The target is a bacterial mannose-6-phosphate isomerase type II C-terminal domain-containing protein.

Target sequence: MANRVERPWGWFENLGSGDGYQVKRLCIHAGQRISLQRHRHRLEHWVVVAGDGELECDGERIAAAPGTTLLVPCGAIHRASAGPSDLLIVEVQRGDLLSEDDIERLADDYQRAPQP

Starting antibody Fv, heavy (HC) and light (LC) chains each numbered sequentially: VH: EVQLQQSGPELVQPGASVKISCKTSGYTYDHYKTHWVKQSHGKSLEWIGGIREHNGRTSYKQSFKDKATLTVDKSSSTAYMELNSLTSEDSAVYYCATQMFEYWGQGTLVTVSA VL: DILLTQSPAILSVSPGERVSFSCRASQSEEGFLHWFQQRINGSPRLLIEYATNLASGIPSRFSGSGSGTDFTLTINSVESEDIADYYCQQEDRTLLTFGSGTKLEIK

Every structure and binding effect described here is a computational prediction, not a measurement.

## Variant 1

HC R52→F + HC Q99→H replaces a CDR-H2 arginine that salt-bridges target D58 and rests on P73, and a CDR-H3 glutamine that hydrogen-bonds to the target G75 backbone. With both in place, the binder is predicted to bind far worse than the starting design. No reliable pose emerges. Losing either polar contact could be responsible.

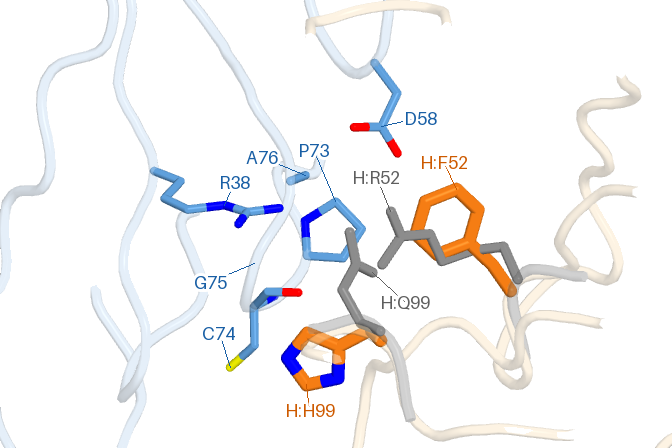
HC R52→F + HC Q99→H near target D58, P73 and G75, with old side chains gray, new ones orange and target residues blue. Only one of the repeated predictions is pictured each time, with dashes for its possible hydrogen bonds; the text goes by what most predictions agree on, which may be fewer bonds.

## Variant 2

LC E49→A removes a framework glutamate that salt-bridges target R40. Compared with the starting design, it is predicted to reduce affinity sharply. The complex has no dependable pose, suggesting that this charge pair anchors the binder.

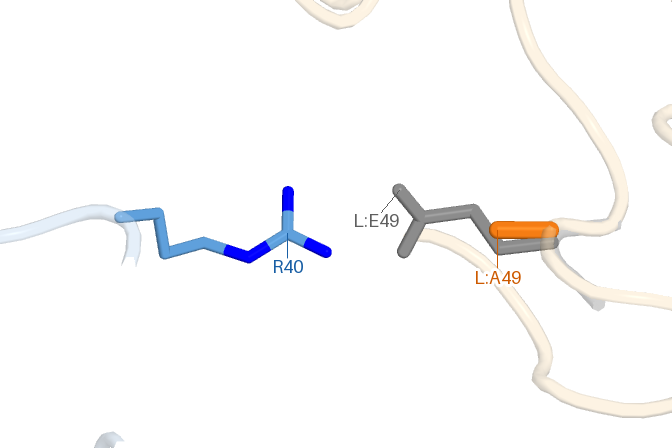
LC E49→A beside target R40, overlaid on the earlier pose.

## Variant 3

HC H54→Y changes a CDR-H2 histidine lying against target L71. Its predicted effect is to improve binding, and it becomes the current lead. Tyrosine reaches both target L71 and P73, and the larger ring probably covers this nonpolar patch better. HC H31 also gains target P73, and HC Q99 moves its hydrogen bond from target G75 to C74, while LC Y50 loses its hydrogen bonds.

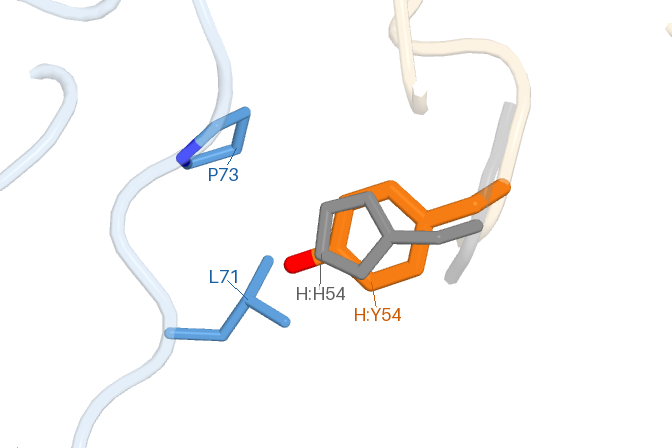
HC H54→Y with target L71 and P73.

## Variant 4

HC R57→K + LC F32→R alters a CDR-H2 arginine contacting target D58 and E60, and a CDR-L1 phenylalanine packed against target R38, I77 and E104–L106. The pair weakens modelled binding relative to the current lead.

The pose shifts, and HC K57 keeps only the salt bridge to target E60. LC R32 now meets target L36 and pairs with E56, but sits near the positive R61 and R79. Lost ring packing and charge repulsion may both contribute.

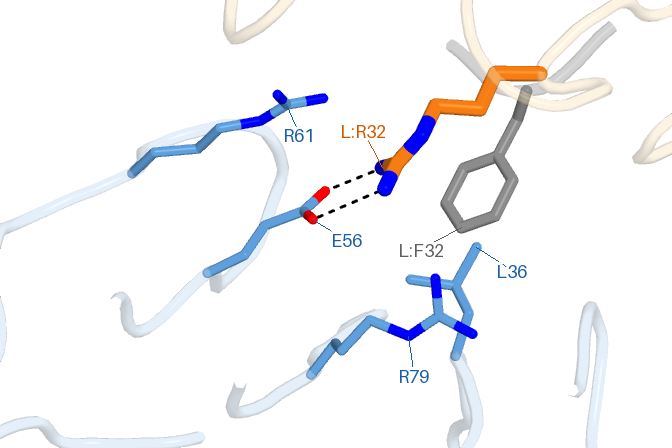
LC F32→R near target L36, E56, R61 and R79, with the old binder overlaid on the new pose.

## Variant 5

LC F32→L + LC Y50→N replaces that same phenylalanine and a CDR-L2 tyrosine resting on target R38 and E104. Should both be made, recognition is expected to deteriorate. Leucine retains only target R38 and L106, and asparagine just grazes R105. The smaller side chains seem to cover this surface less well.

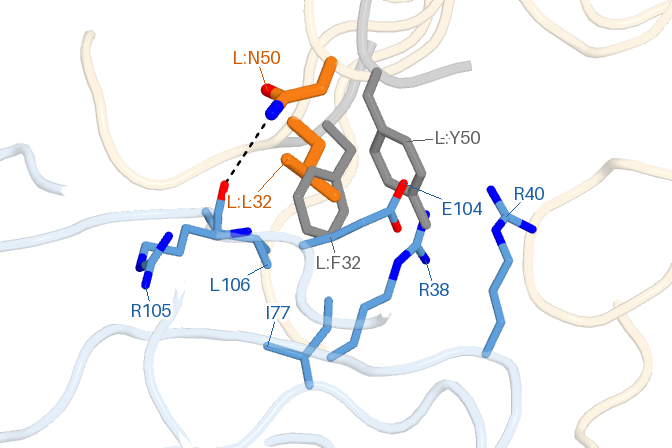
LC F32→L + LC Y50→N near target R38 and E104–L106.

## Variant 6

HC D30→E + LC D92→Q lengthens a CDR-H1 aspartate that touches target L43 and salt-bridges R94, and neutralizes a CDR-L3 aspartate that skims target I77. With these in place, the binder is predicted to bind better, and both carry forward in the current lead. Each new residue keeps its predecessor's partners, so the contacts do not explain the gain.

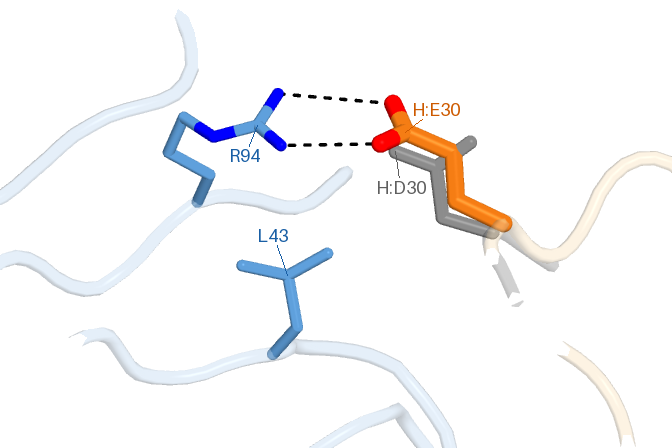
HC D30→E with target L43 and R94.

## Variant 7

HC Y54→R + HC E102→K replaces the tyrosine on target L71 and reverses a CDR-H3 charge at the fringe of target R40. Against the current lead, this is predicted to reduce affinity greatly. No trustworthy pose forms. Arginine may suit the nonpolar patch poorly, and lysine may repel target R40.

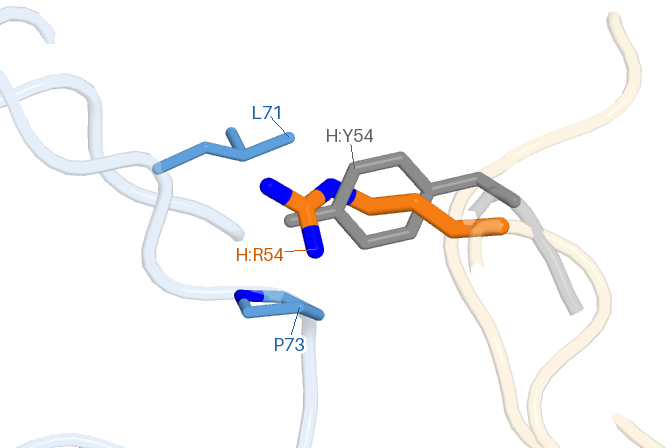
HC Y54→R near target L71 and P73.

## Variant 8

HC K33→Y removes a CDR-H1 lysine that salt-bridges target D58. What it does to predicted binding is essentially nothing, and the current lead stays. Tyrosine makes no lasting target contact. The lysine's bridge appears dispensable, perhaps because HC R52 also pairs with target D58.

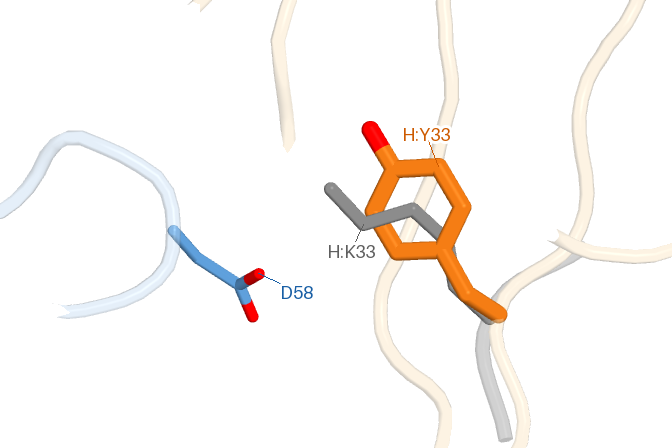
HC K33→Y near target D58.

## Variant 9

HC Y54→R + LC F32→Y changes the ring on target L71 and adds a hydroxyl to the ring on target R38, I77 and E104–L106. Together they severely weaken modelled binding. Without a reliable pose, the loss cannot be assigned to either site.

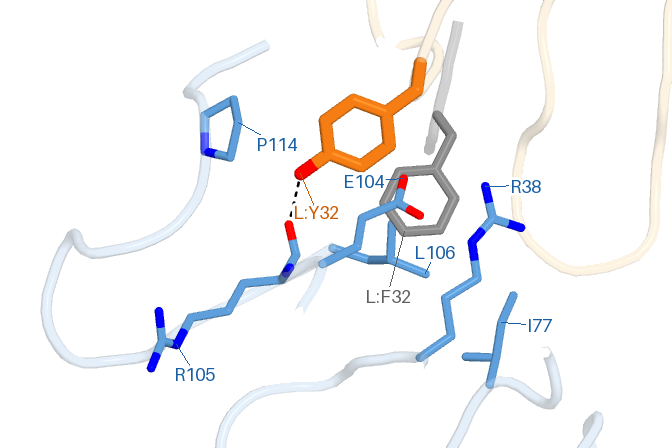
LC F32→Y near target R38, I77 and E104–L106.

## Variant 10

HC M100→F + LC L33→Y replaces a CDR-H3 methionine lying on target R38 and R40, and a CDR-L1 leucine with no stable target contact. Should both be made, recognition is expected to improve, so they join the current lead.

HC F100 keeps both arginines and adds target G75, while LC Y33 reaches target P116. Aromatic faces generally pack well against arginine and proline, so either substitution could be helping.

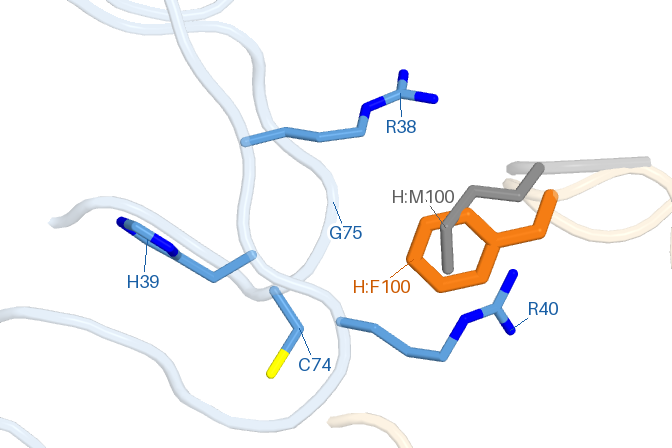
HC M100→F with target R38, R40 and G75.

## Variant 11

HC R52→K + LC Y50→V changes the arginine on target D58 and P73, and the tyrosine that hydrogen-bonds to target R38 and rests on R38 and E104. With this pair, the binder is predicted to bind far worse.

Lysine keeps the bridge to target D58 but loses P73, and HC K33 loses its own bridge. Valine only brushes target R40 and E104. Keeping the charge does not rescue this combination, possibly because packing suffers at both sites.

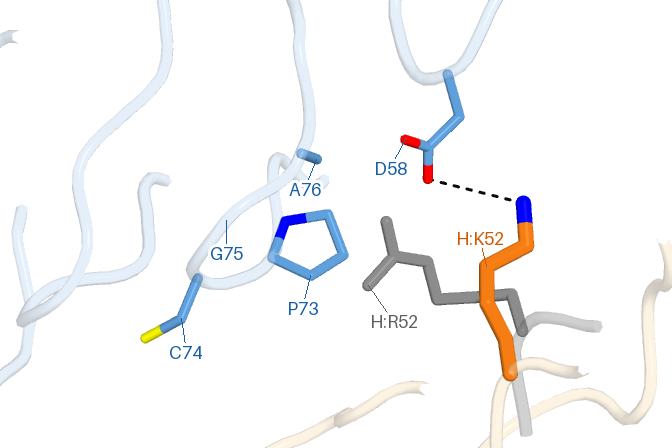
HC R52→K near target D58 and P73.

## Variant 12

LC F32→V + LC T94→I shrinks the ring on target R38 and E104–L106, and replaces a CDR-L3 threonine at the edge of target D58 and G59. Compared with the current lead, it is predicted to reduce affinity. Isoleucine settles against target D58 and G59, but valine holds only L106. The lost ring contacts probably outweigh the new packing.

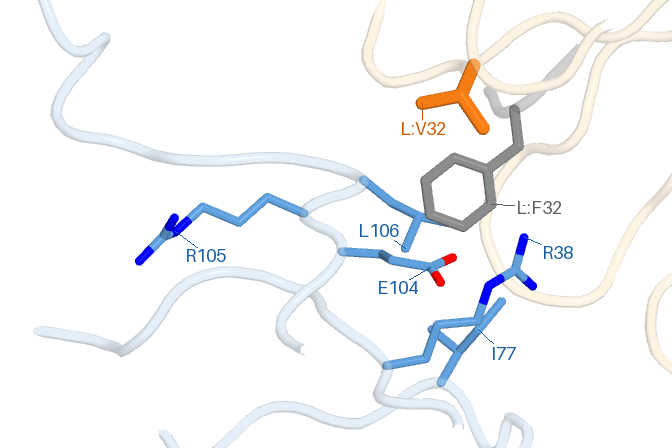
LC F32→V near target R38 and E104–L106.

## Variant 13

LC F32→Y, alone this time, adds a hydroxyl to the ring contacting target R38 and E104–L106. Its predicted effect is a large drop in binding. Tyrosine hydrogen-bonds to the target R105 backbone and keeps L106, but leaves R38 and E104. Accommodating the hydroxyl seems to cost the ring its fit, which might also account for variant 9.

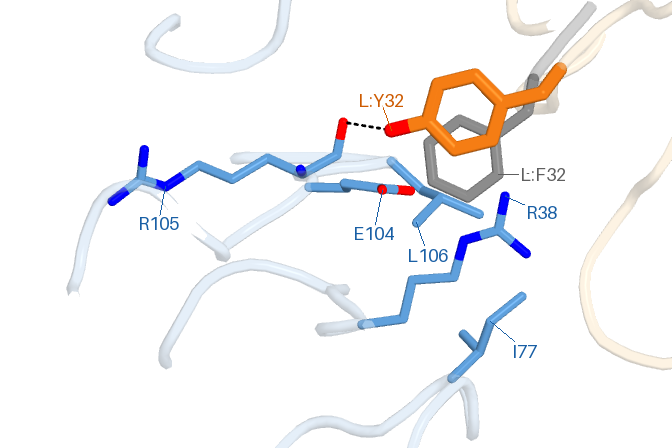
LC F32→Y with target R38 and E104–L106.

## Variant 14

HC Y54→D puts a short acid in place of the ring on target L71. It greatly weakens modelled binding. Aspartate scarcely reaches target P73, and HC E30 loses target L43 and R94. A small charged group probably cannot cover this nonpolar patch, and the disruption extends into CDR-H1.

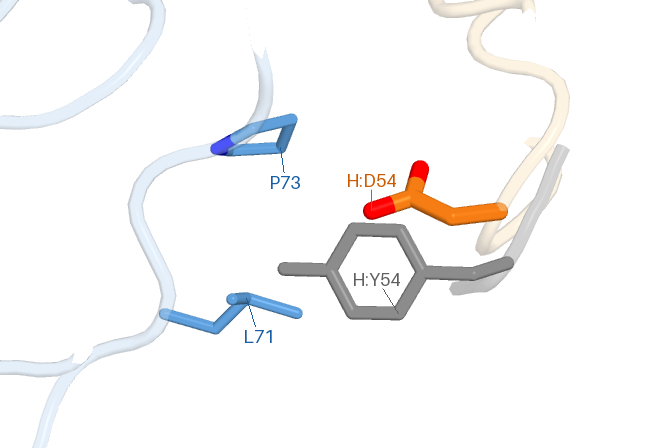
HC Y54→D near target L71 and P73.

## Variant 15

HC Y54→H restores the starting residue at the position facing target L71. Should it be made, recognition is expected to deteriorate. Histidine only grazes target L71 and P73. As in variant 3, the larger, less polar ring appears to fit better.

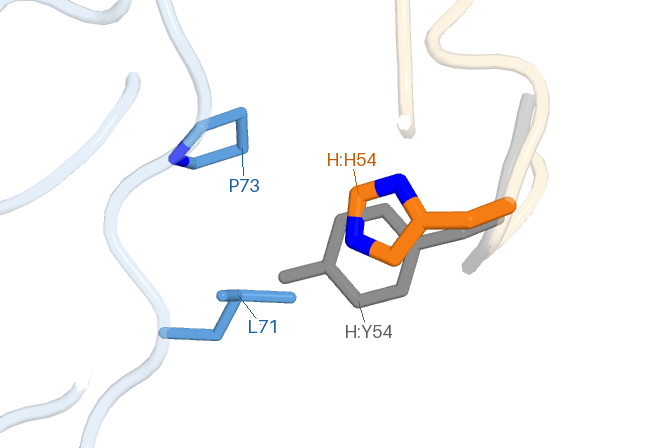
HC Y54→H near target L71 and P73.

## Variant 16

HC R52→I + LC F32→H replaces the arginine on target D58 and P73, and the phenylalanine on target R38 and E104–L106. With both in place, the binder is predicted to bind far worse. No credible pose results. Isoleucine cannot form a salt bridge and histidine offers a smaller, polar ring, so either may matter.

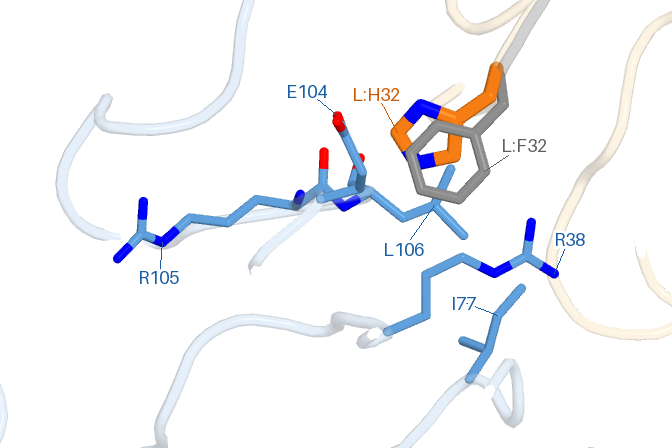
LC F32→H near target R38 and E104–L106, overlaid on the earlier pose.

## Variant 17

LC F32→G + LC E49→T strips the side chain from the position facing target R38 and E104–L106, and removes the partner of target R40. Against the current lead, this is predicted to reduce affinity sharply.

The new residues make only marginal contact with target L106 and R40, respectively, and LC Y50 lets go of target R38. A new backbone hydrogen bond from LC G31 to target L106 apparently cannot replace the ring and salt bridge.

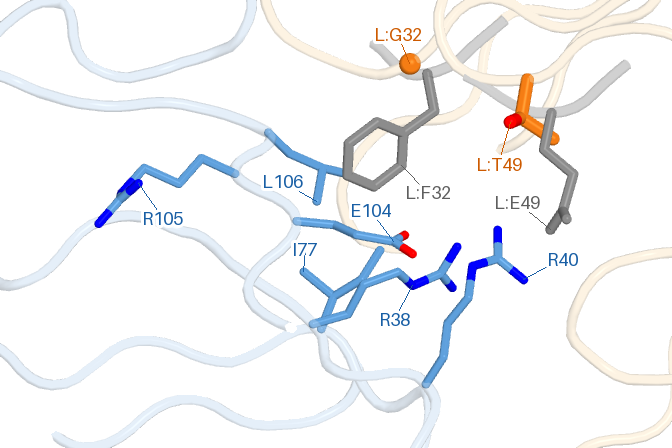
LC F32→G + LC E49→T near target R38, R40 and L106.

## Variant 18

HC E30→T + HC R52→H changes the glutamate on target L43 and R94, and the arginine on target D58 and P73. The predicted effect is a large loss of binding. There is no dependable pose, plausibly because each substitution removes a salt bridge.

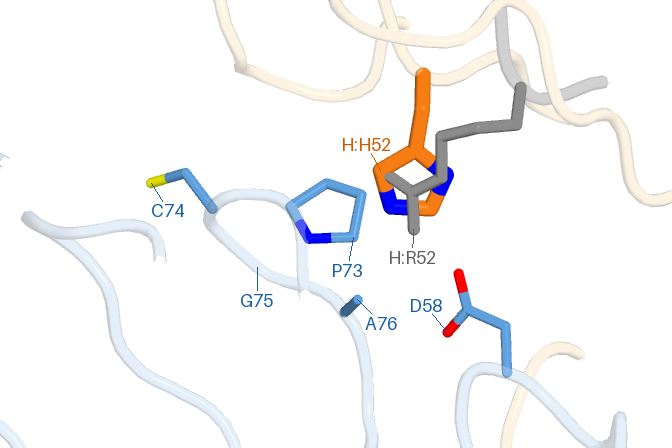
HC R52→H near target D58 and P73.

## What the target wants

The best design overall is variant 10, predicted to bind far better than the start. It carries HC D30→E + HC H54→Y + HC M100→F + LC L33→Y + LC D92→Q.

Final sequence: VH: EVQLQQSGPELVQPGASVKISCKTSGYTYEHYKTHWVKQSHGKSLEWIGGIREYNGRTSYKQSFKDKATLTVDKSSSTAYMELNSLTSEDSAVYYCATQFFEYWGQGTLVTVSA VL: DILLTQSPAILSVSPGERVSFSCRASQSEEGFYHWFQQRINGSPRLLIEYATNLASGIPSRFSGSGSGTDFTLTINSVESEDIADYYCQQEQRTLLTFGSGTKLEIK

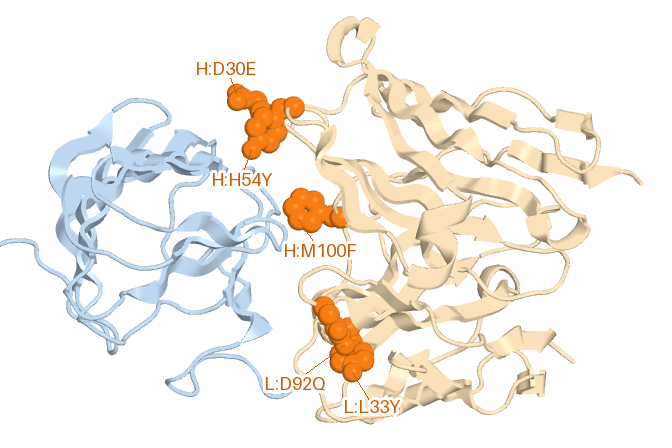
The final complex, with the target pale blue, the binder pale orange and side chains that differ from the start as orange spheres.

The predictions favor aromatic packing supported by complementary charges. The clearest preferences come from single substitutions: tyrosine at HC 54 against target L71, phenylalanine at LC 32 against target R38 and E104–L106, and glutamate at LC 49 opposite target R40.

Combined substitutions give less certain support for arginine at HC 52 on target D58 and P73, an acid at HC 30 opposite target R94, and tyrosine at LC 50 on target R38 and E104. The same holds for phenylalanine at HC 100 on target R38 and R40, and tyrosine at LC 33 on target P116. LC E91 pairs with target R38 but is untested, while the salt bridge from HC K33 looks optional.

The predictions argue against charged or smaller residues at HC 54, against removing the acid at LC 49, and against replacing LC F32, even with tyrosine. Every variant that replaces HC R52 also fares far worse, though always alongside another substitution.